Interviewer: How does our starting antibody Fv sit on its target, the 5'-3' exonuclease domain of flap endonuclease Xni from Colwellia psychrerythraea?

Target: VKTSQLIDFWTLTGDNTNKIEGVSGIGQVTAAKLLNQYGSLKAILEATDLKDSLAEKLTQSLEQMDLARKLLTLKQDIPLGFNLKDIRLTTSSSA

Starting design: VH: QVQLVQSGAEVKKPGSSVKVSCKASGGTFTHYSYHWVRQAPGQGLEWIGRINAFLGSTNYNQKFKGRATITADKSTSTAYMELSSLRSEDTAVYYCARSRGLGSPYFQYWGQGTLVTVSS VL: QIQLTQSPSSLSASVGDRVTITCSASSSISYIYWYQQKPGKAPKAWIYYTSNLQSGVPSRFSGSGSGTDYTLTISSLQPEDFATYYCQQSDSSSSTFGGGTKVEIK

Co-folded model of the target and the binder:
């Protein structure tokens, strides 16, 4: 995923360092795939082609994701070592 | 149990506007998208547009863009559709429908319909 | 915007007959949805994701298809199946319905 997608990525997967819970059943691989396909969490939540099981997981976590996104934005401290390496590798291959 | 209850029938003159309401119960209002579909007498179903109640984003059938406005009021769990510059061909039953959630395209629940008659 | 063409627009059949309704898309889609509507009533959700029956739908109904060509089949028509059936699809920005197929009992 791109650097601009880091908050959305952590909103989906959670952030153990800050005790922020992710969406149940959505791990790092799935979150990266969704963000590469749709571009943002907003676009994921507007998508019409999500499978029902995935859409249900996201729907049941809407309030949690909204809170998590606000908390991650206020933190402004994004772990650079792990996430930048994984995210740059994923997004740089698109060029 | 999911229920969508629409406002009552309306008789309107050409050139005016109508605003139809759809009060939802069952589940959390903001977890769904609300769609508006109309059916002219003896005709098929025609999609007007939708609102994602969590994000507030809308999409419209191009045929109605500029005339239709879909809104939602979280505090009353009510979706609205307003159609302006009414013509006689806008005479139809207007339905609201709730999708399964988020952007899901499946209209699982339907309101009872609201007849809007446009006549001079 | 994807167009859906239903065929036939109407049909007459006897109780016990096998009935097939088709829905053709102007370009490839992933899934089709079907709705049943009786006169004077709101549509009812009937089949989702092409082939899954909504709760309460009798097992004589089935859906199939892929790409551009989809069908709804009633294996043994019953008097309560008299209705109009609509197919529907959505893409990211719009939703469209087929023109409907009215099923009448002889």

Designer: Every structure and outcome here is predicted, and none rests on a binding measurement. Numbering is sequential along each chain; binder residues carry VH or VL, and unmarked residues are the target's.

VH L102 lies against a largely hydrophobic helical patch of L45, A55, L58, T59 and L62, flanked by VH F54 and VH L55. Around it, VH H31 hydrogen-bonds to E63 and VH S57 to E46, while VL Y49 rests on D52.

Interviewer: What does VH R100N + VL D91H do?

Designer: Predicted affinity holds level, so the starting design remains the incumbent, our best so far. VH 100 loses a faint touch on E56 and VL 91 its backbone hydrogen bond to T48. A new salt bridge from VH R50 to E46 may compensate.

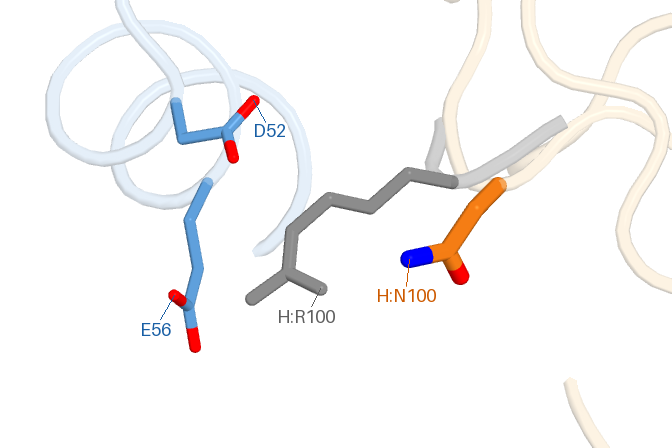
VH R100N near D52 and E56, with the old side chain gray, the new orange and target residues blue. In every panel, a dashed line is a polar contact in that particular model; only those that persist from model to model count as bonds in the text.

Interviewer: And VH L102V + VL D91S + VL S92K?

Designer: Predicted affinity rises, making this the incumbent. The smaller valine covers the same patch, and VH R100 settles against A55, E56 and T59, although both VL positions lose backbone hydrogen bonds to T48. No single change can take the credit.

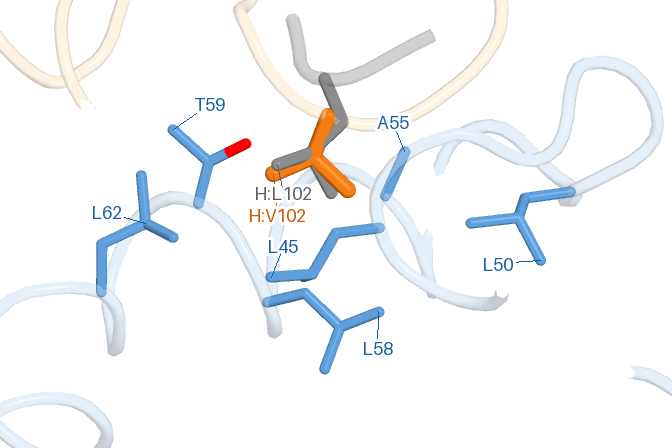
VH L102V among L45, A55, L58 and L62.

Interviewer: What about VH T30S + VH S104G + VL K92S?

Designer: The predicted effect is neutral. Both new serines stay peripheral, and the glycine gives up T48. Hydrogen bonds gained elsewhere may balance the losses.

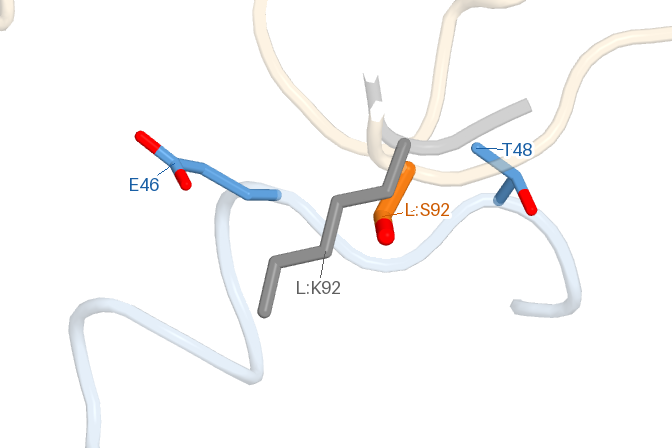
VL K92S beside E46 and T48.

Interviewer: How does VH G103Y + VL Y49N + VL K92Q fare?

Designer: It comes out behind in the prediction. The new tyrosine keeps the backbone bond to L45 and reaches E46 and T48, the asparagine trades packing on D52 for a hydrogen bond, and the glutamine stays marginal. The cost may lie elsewhere, as VH H31 and VH R100 lose some of their earlier packing.

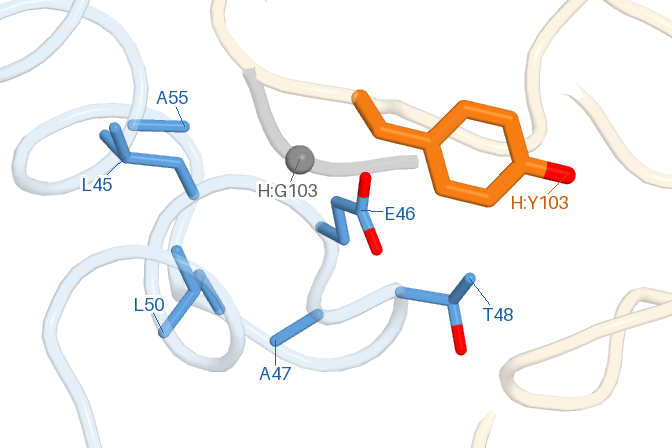
VH G103Y near L45, E46 and T48.

Interviewer: And VH T30Y + VH F54W + VH R100S?

Designer: Predicted affinity falls. Both aromatics engage E63, but serine replaces the arginine's salt bridges to D52 and E56 with a hydrogen bond to D52. The binder shifts, and VH V102 loses L62.

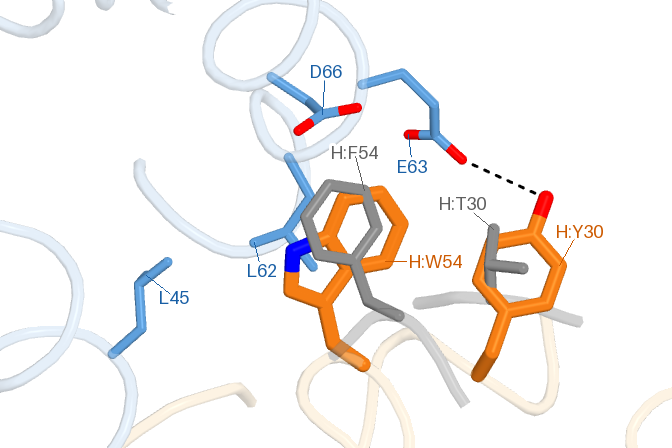
VH F54W + VH T30Y near L62, E63 and D66.

Interviewer: What comes of VH T28K + VL S30R?

Designer: Predicted affinity is about unchanged. The lysine gains a salt bridge to E63. The arginine bonds to the D49 backbone but sits near K51, where repulsion may offset the gains.

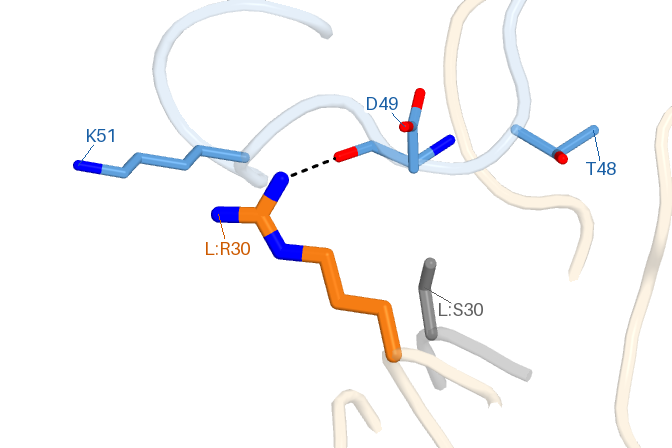
VL S30R beside D49 and K51.

Interviewer: And VH R100Y + VH V102Y + VL Y31R?

Designer: Predicted affinity falls sharply. The binder moves: VH 100 loses its salt bridges, and VH 102 keeps only L45 of its old patch, perhaps because tyrosine is too bulky. The arginine's bonds to the A47 and L50 backbone don't rescue the candidate.

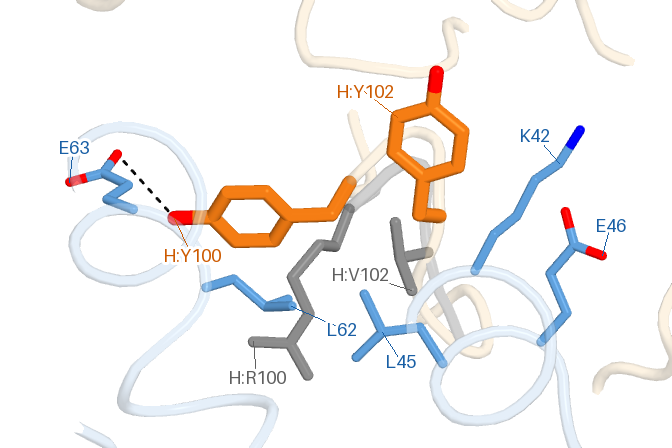
VH V102Y + VH R100Y near K42, L45, L62 and E63, with the old binder overlaid on the new pose.

Interviewer: What about VH T30S + VH R100Y + VH V102I?

Designer: That is expected to hurt. Serine and isoleucine preserve their predecessors' contacts, so suspicion falls on the tyrosine, which forfeits the bridges to D52 and E56 and finds no lasting partner.

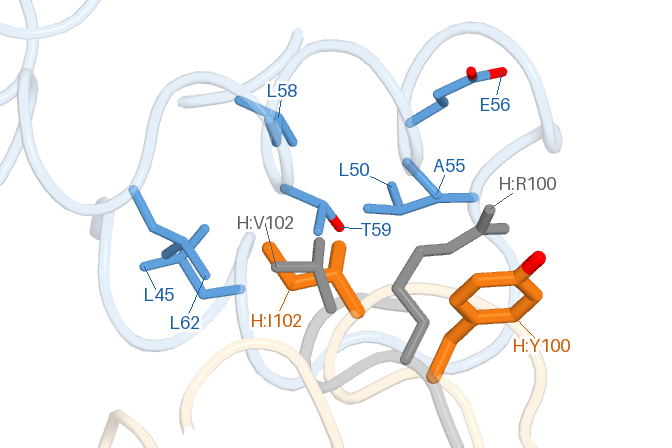
VH V102I + VH R100Y near L45, A55 and E56.

Interviewer: And VH S104N + VL S30R + VL S90A?

Designer: Predicted affinity increases, and this becomes the incumbent. The changed residues themselves loosen their contact with T48 and D49, so the benefit may be indirect: VH L55 regains L45, VH S57 bonds to E46 again, and VH P105 meets T48.

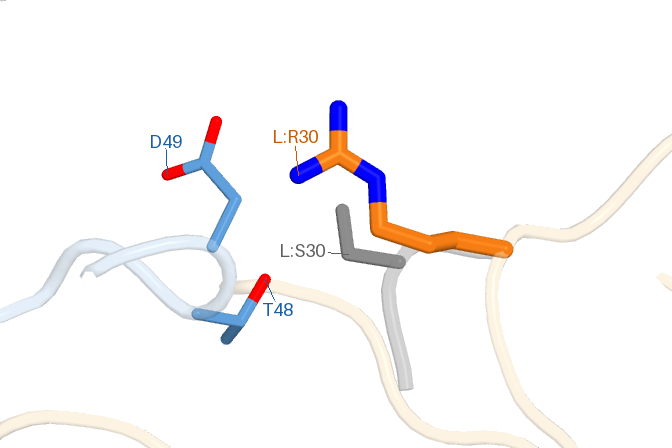
VL S30R beside T48 and D49.

Interviewer: How about VH T28H + VH V102Q?

Designer: The prediction is roughly a tie. Histidine drops a marginal contact with E63. Glutamine loses L58 but hydrogen-bonds to T59 and the L45 backbone, suggesting that a polar group is tolerated here when it finds partners.

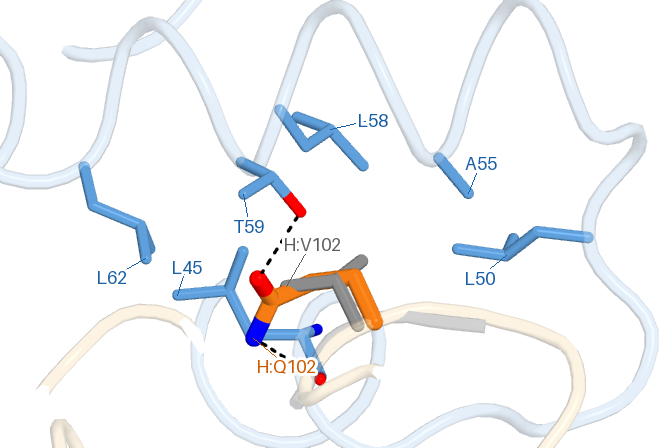
VH V102Q among L45, A55, T59 and L62.

Interviewer: And VH S99R + VH G101I + VL I32L?

Designer: The predicted effect is strongly negative. These positions hardly reach the target before or after, so their contacts don't explain it. VH L55 loses L45 and E46, possibly because the added bulk rearranges the loops.

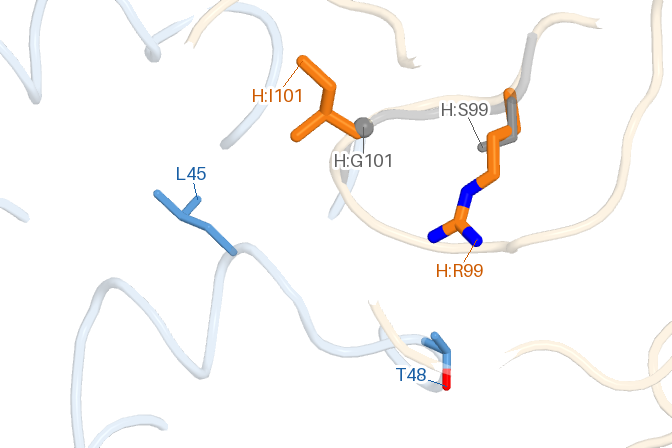
VH G101I + VH S99R near L45 and T48.

Interviewer: What does VH R100H + VH P105R do?

Designer: It comes out slightly ahead in the prediction and becomes the incumbent. Histidine surrenders the salt bridge to E56. The arginine keeps proline's contact with T48 and adds a salt bridge and a hydrogen bond to the backbone at E46, plausibly a better place for a positive charge.

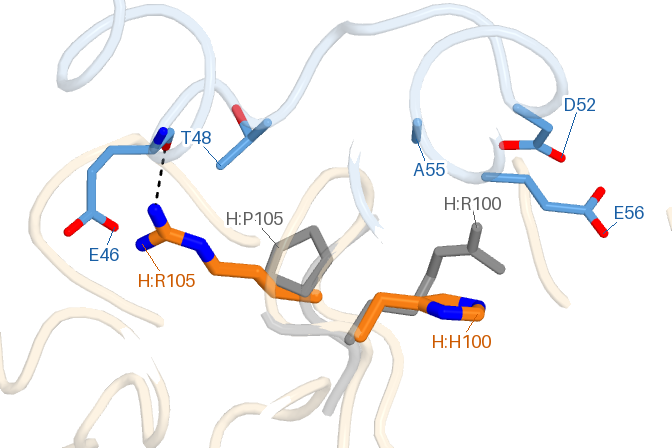
VH P105R + VH R100H near E46, T48 and E56.

Interviewer: And VH F54N + VH V102I + VL N52K?

Designer: Predicted affinity decreases steeply, with no reliable placement from which to read contacts. Isoleucine fits the patch in an earlier candidate and VL N52 has no stable partner, so I suspect the loss of the ring covering L62, E63 and D66.

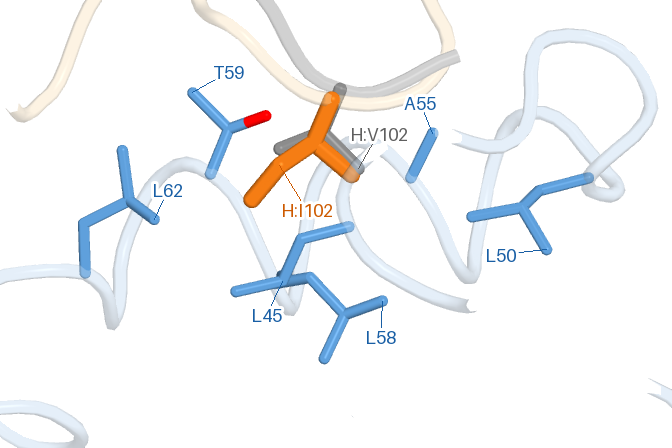
VH V102I with L45, A55 and L58.

Interviewer: What about VH V102F + VL Y49R + VL S91Y?

Designer: It is expected to hurt badly, and the binder's position is again uncertain. Phenylalanine may crowd the valine's site, arginine removes the ring against D52, and tyrosine adds bulk near T48; their effects can't be separated.

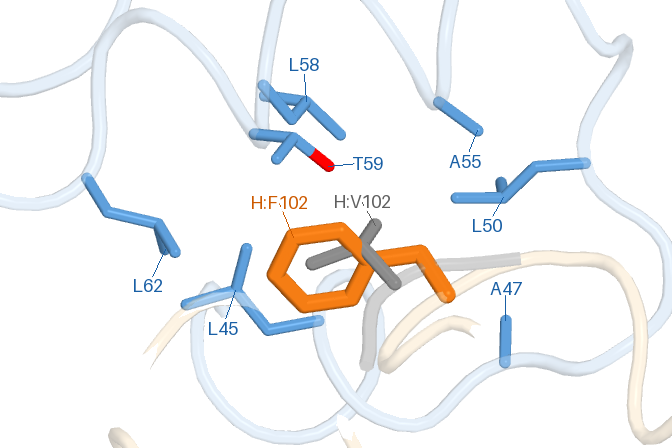
VH V102F with L45, A55, L58 and L62.

Interviewer: And VH T28K + VH H31S + VH R50K?

Designer: It comes out far behind in the prediction. VH K28 bridges to E63, but serine loses histidine's hold on L62 and E63, and the binder shifts. VH K50 drops the bridge to E46, hinting that arginine's reach matters as well as its charge.

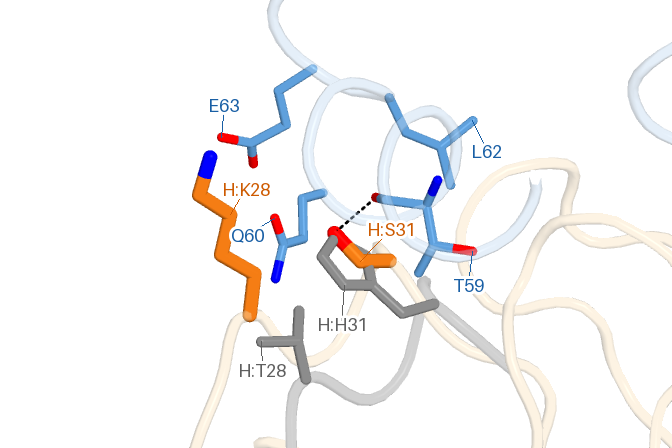
VH H31S + VH T28K near T59, L62 and E63.

Interviewer: How does VH T30S + VH L55N + VL K92S do?

Designer: Predicted affinity falls a long way. Asparagine abandons leucine's contacts with L45 and E46, the binder moves, and VH R50 loses its salt bridge. Both serine changes appear in an earlier neutral candidate, which points toward the lost hydrophobic side chain.

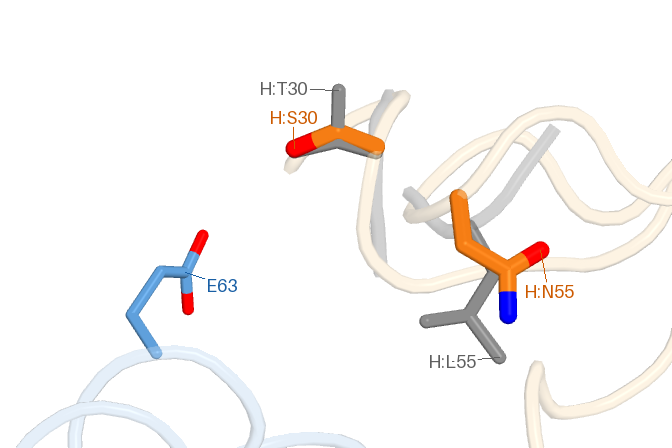
VH L55N + VH T30S with E63, the old binder overlaid on the new pose.

Interviewer: And VH R50N + VH G101Y?

Designer: Predicted affinity decreases greatly. Asparagine loses the bridge to E46. Tyrosine reaches L50 and A55 while VH V102 loses A55 and L58, so the ring may be displacing its neighbor.

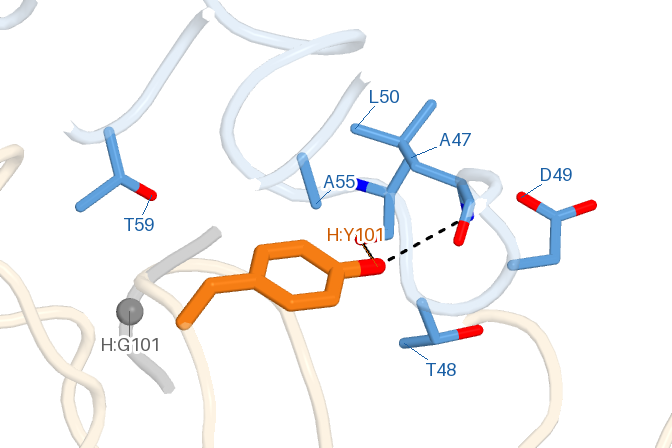
VH G101Y near A47, L50 and A55.

Interviewer: Which design is best overall?

Designer: The incumbent carrying VH R100H + VH L102V + VH S104N + VH P105R + VL S30R + VL S90A + VL D91S + VL S92K. Its predicted affinity is far above the starting design's, and its interface is modelled with confidence.

Final design: VH: QVQLVQSGAEVKKPGSSVKVSCKASGGTFTHYSYHWVRQAPGQGLEWIGRINAFLGSTNYNQKFKGRATITADKSTSTAYMELSSLRSEDTAVYYCARSHGVGNRYFQYWGQGTLVTVSS VL: QIQLTQSPSSLSASVGDRVTITCSASSSIRYIYWYQQKPGKAPKAWIYYTSNLQSGVPSRFSGSGSGTDYTLTISSLQPEDFATYYCQQASKSSSTFGGGTKVEIK

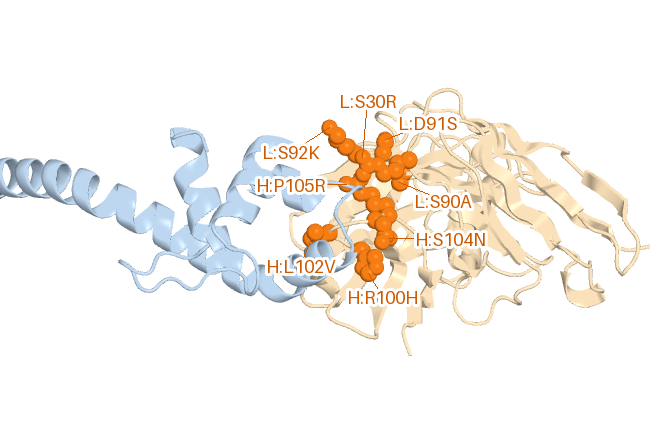
The final complex, with the target pale blue, the binder pale orange and changed side chains as orange spheres.

Interviewer: So what does this target want from a binder?

Designer: The predictions favor a hydrophobic center with polar partners for its acidic rim. In the center, that means a modest side chain such as valine at VH 102 against L45, A55 and L58, with VH F54 on L62 and VH L55 on L45. On the rim, VH R50, VH R105 and VH S57 converge on E46, VH H31 holds E63, and VL Y49 meets D52.

Because the changes come in groups, individual blame is inferred. Still, the predictions disfavor aromatics at VH 102, bulk replacing VH G101 or VH G103, small polar residues at VH 54 or VH 55, and giving up VH R50. They seldom reward a new contact that comes at the expense of this core.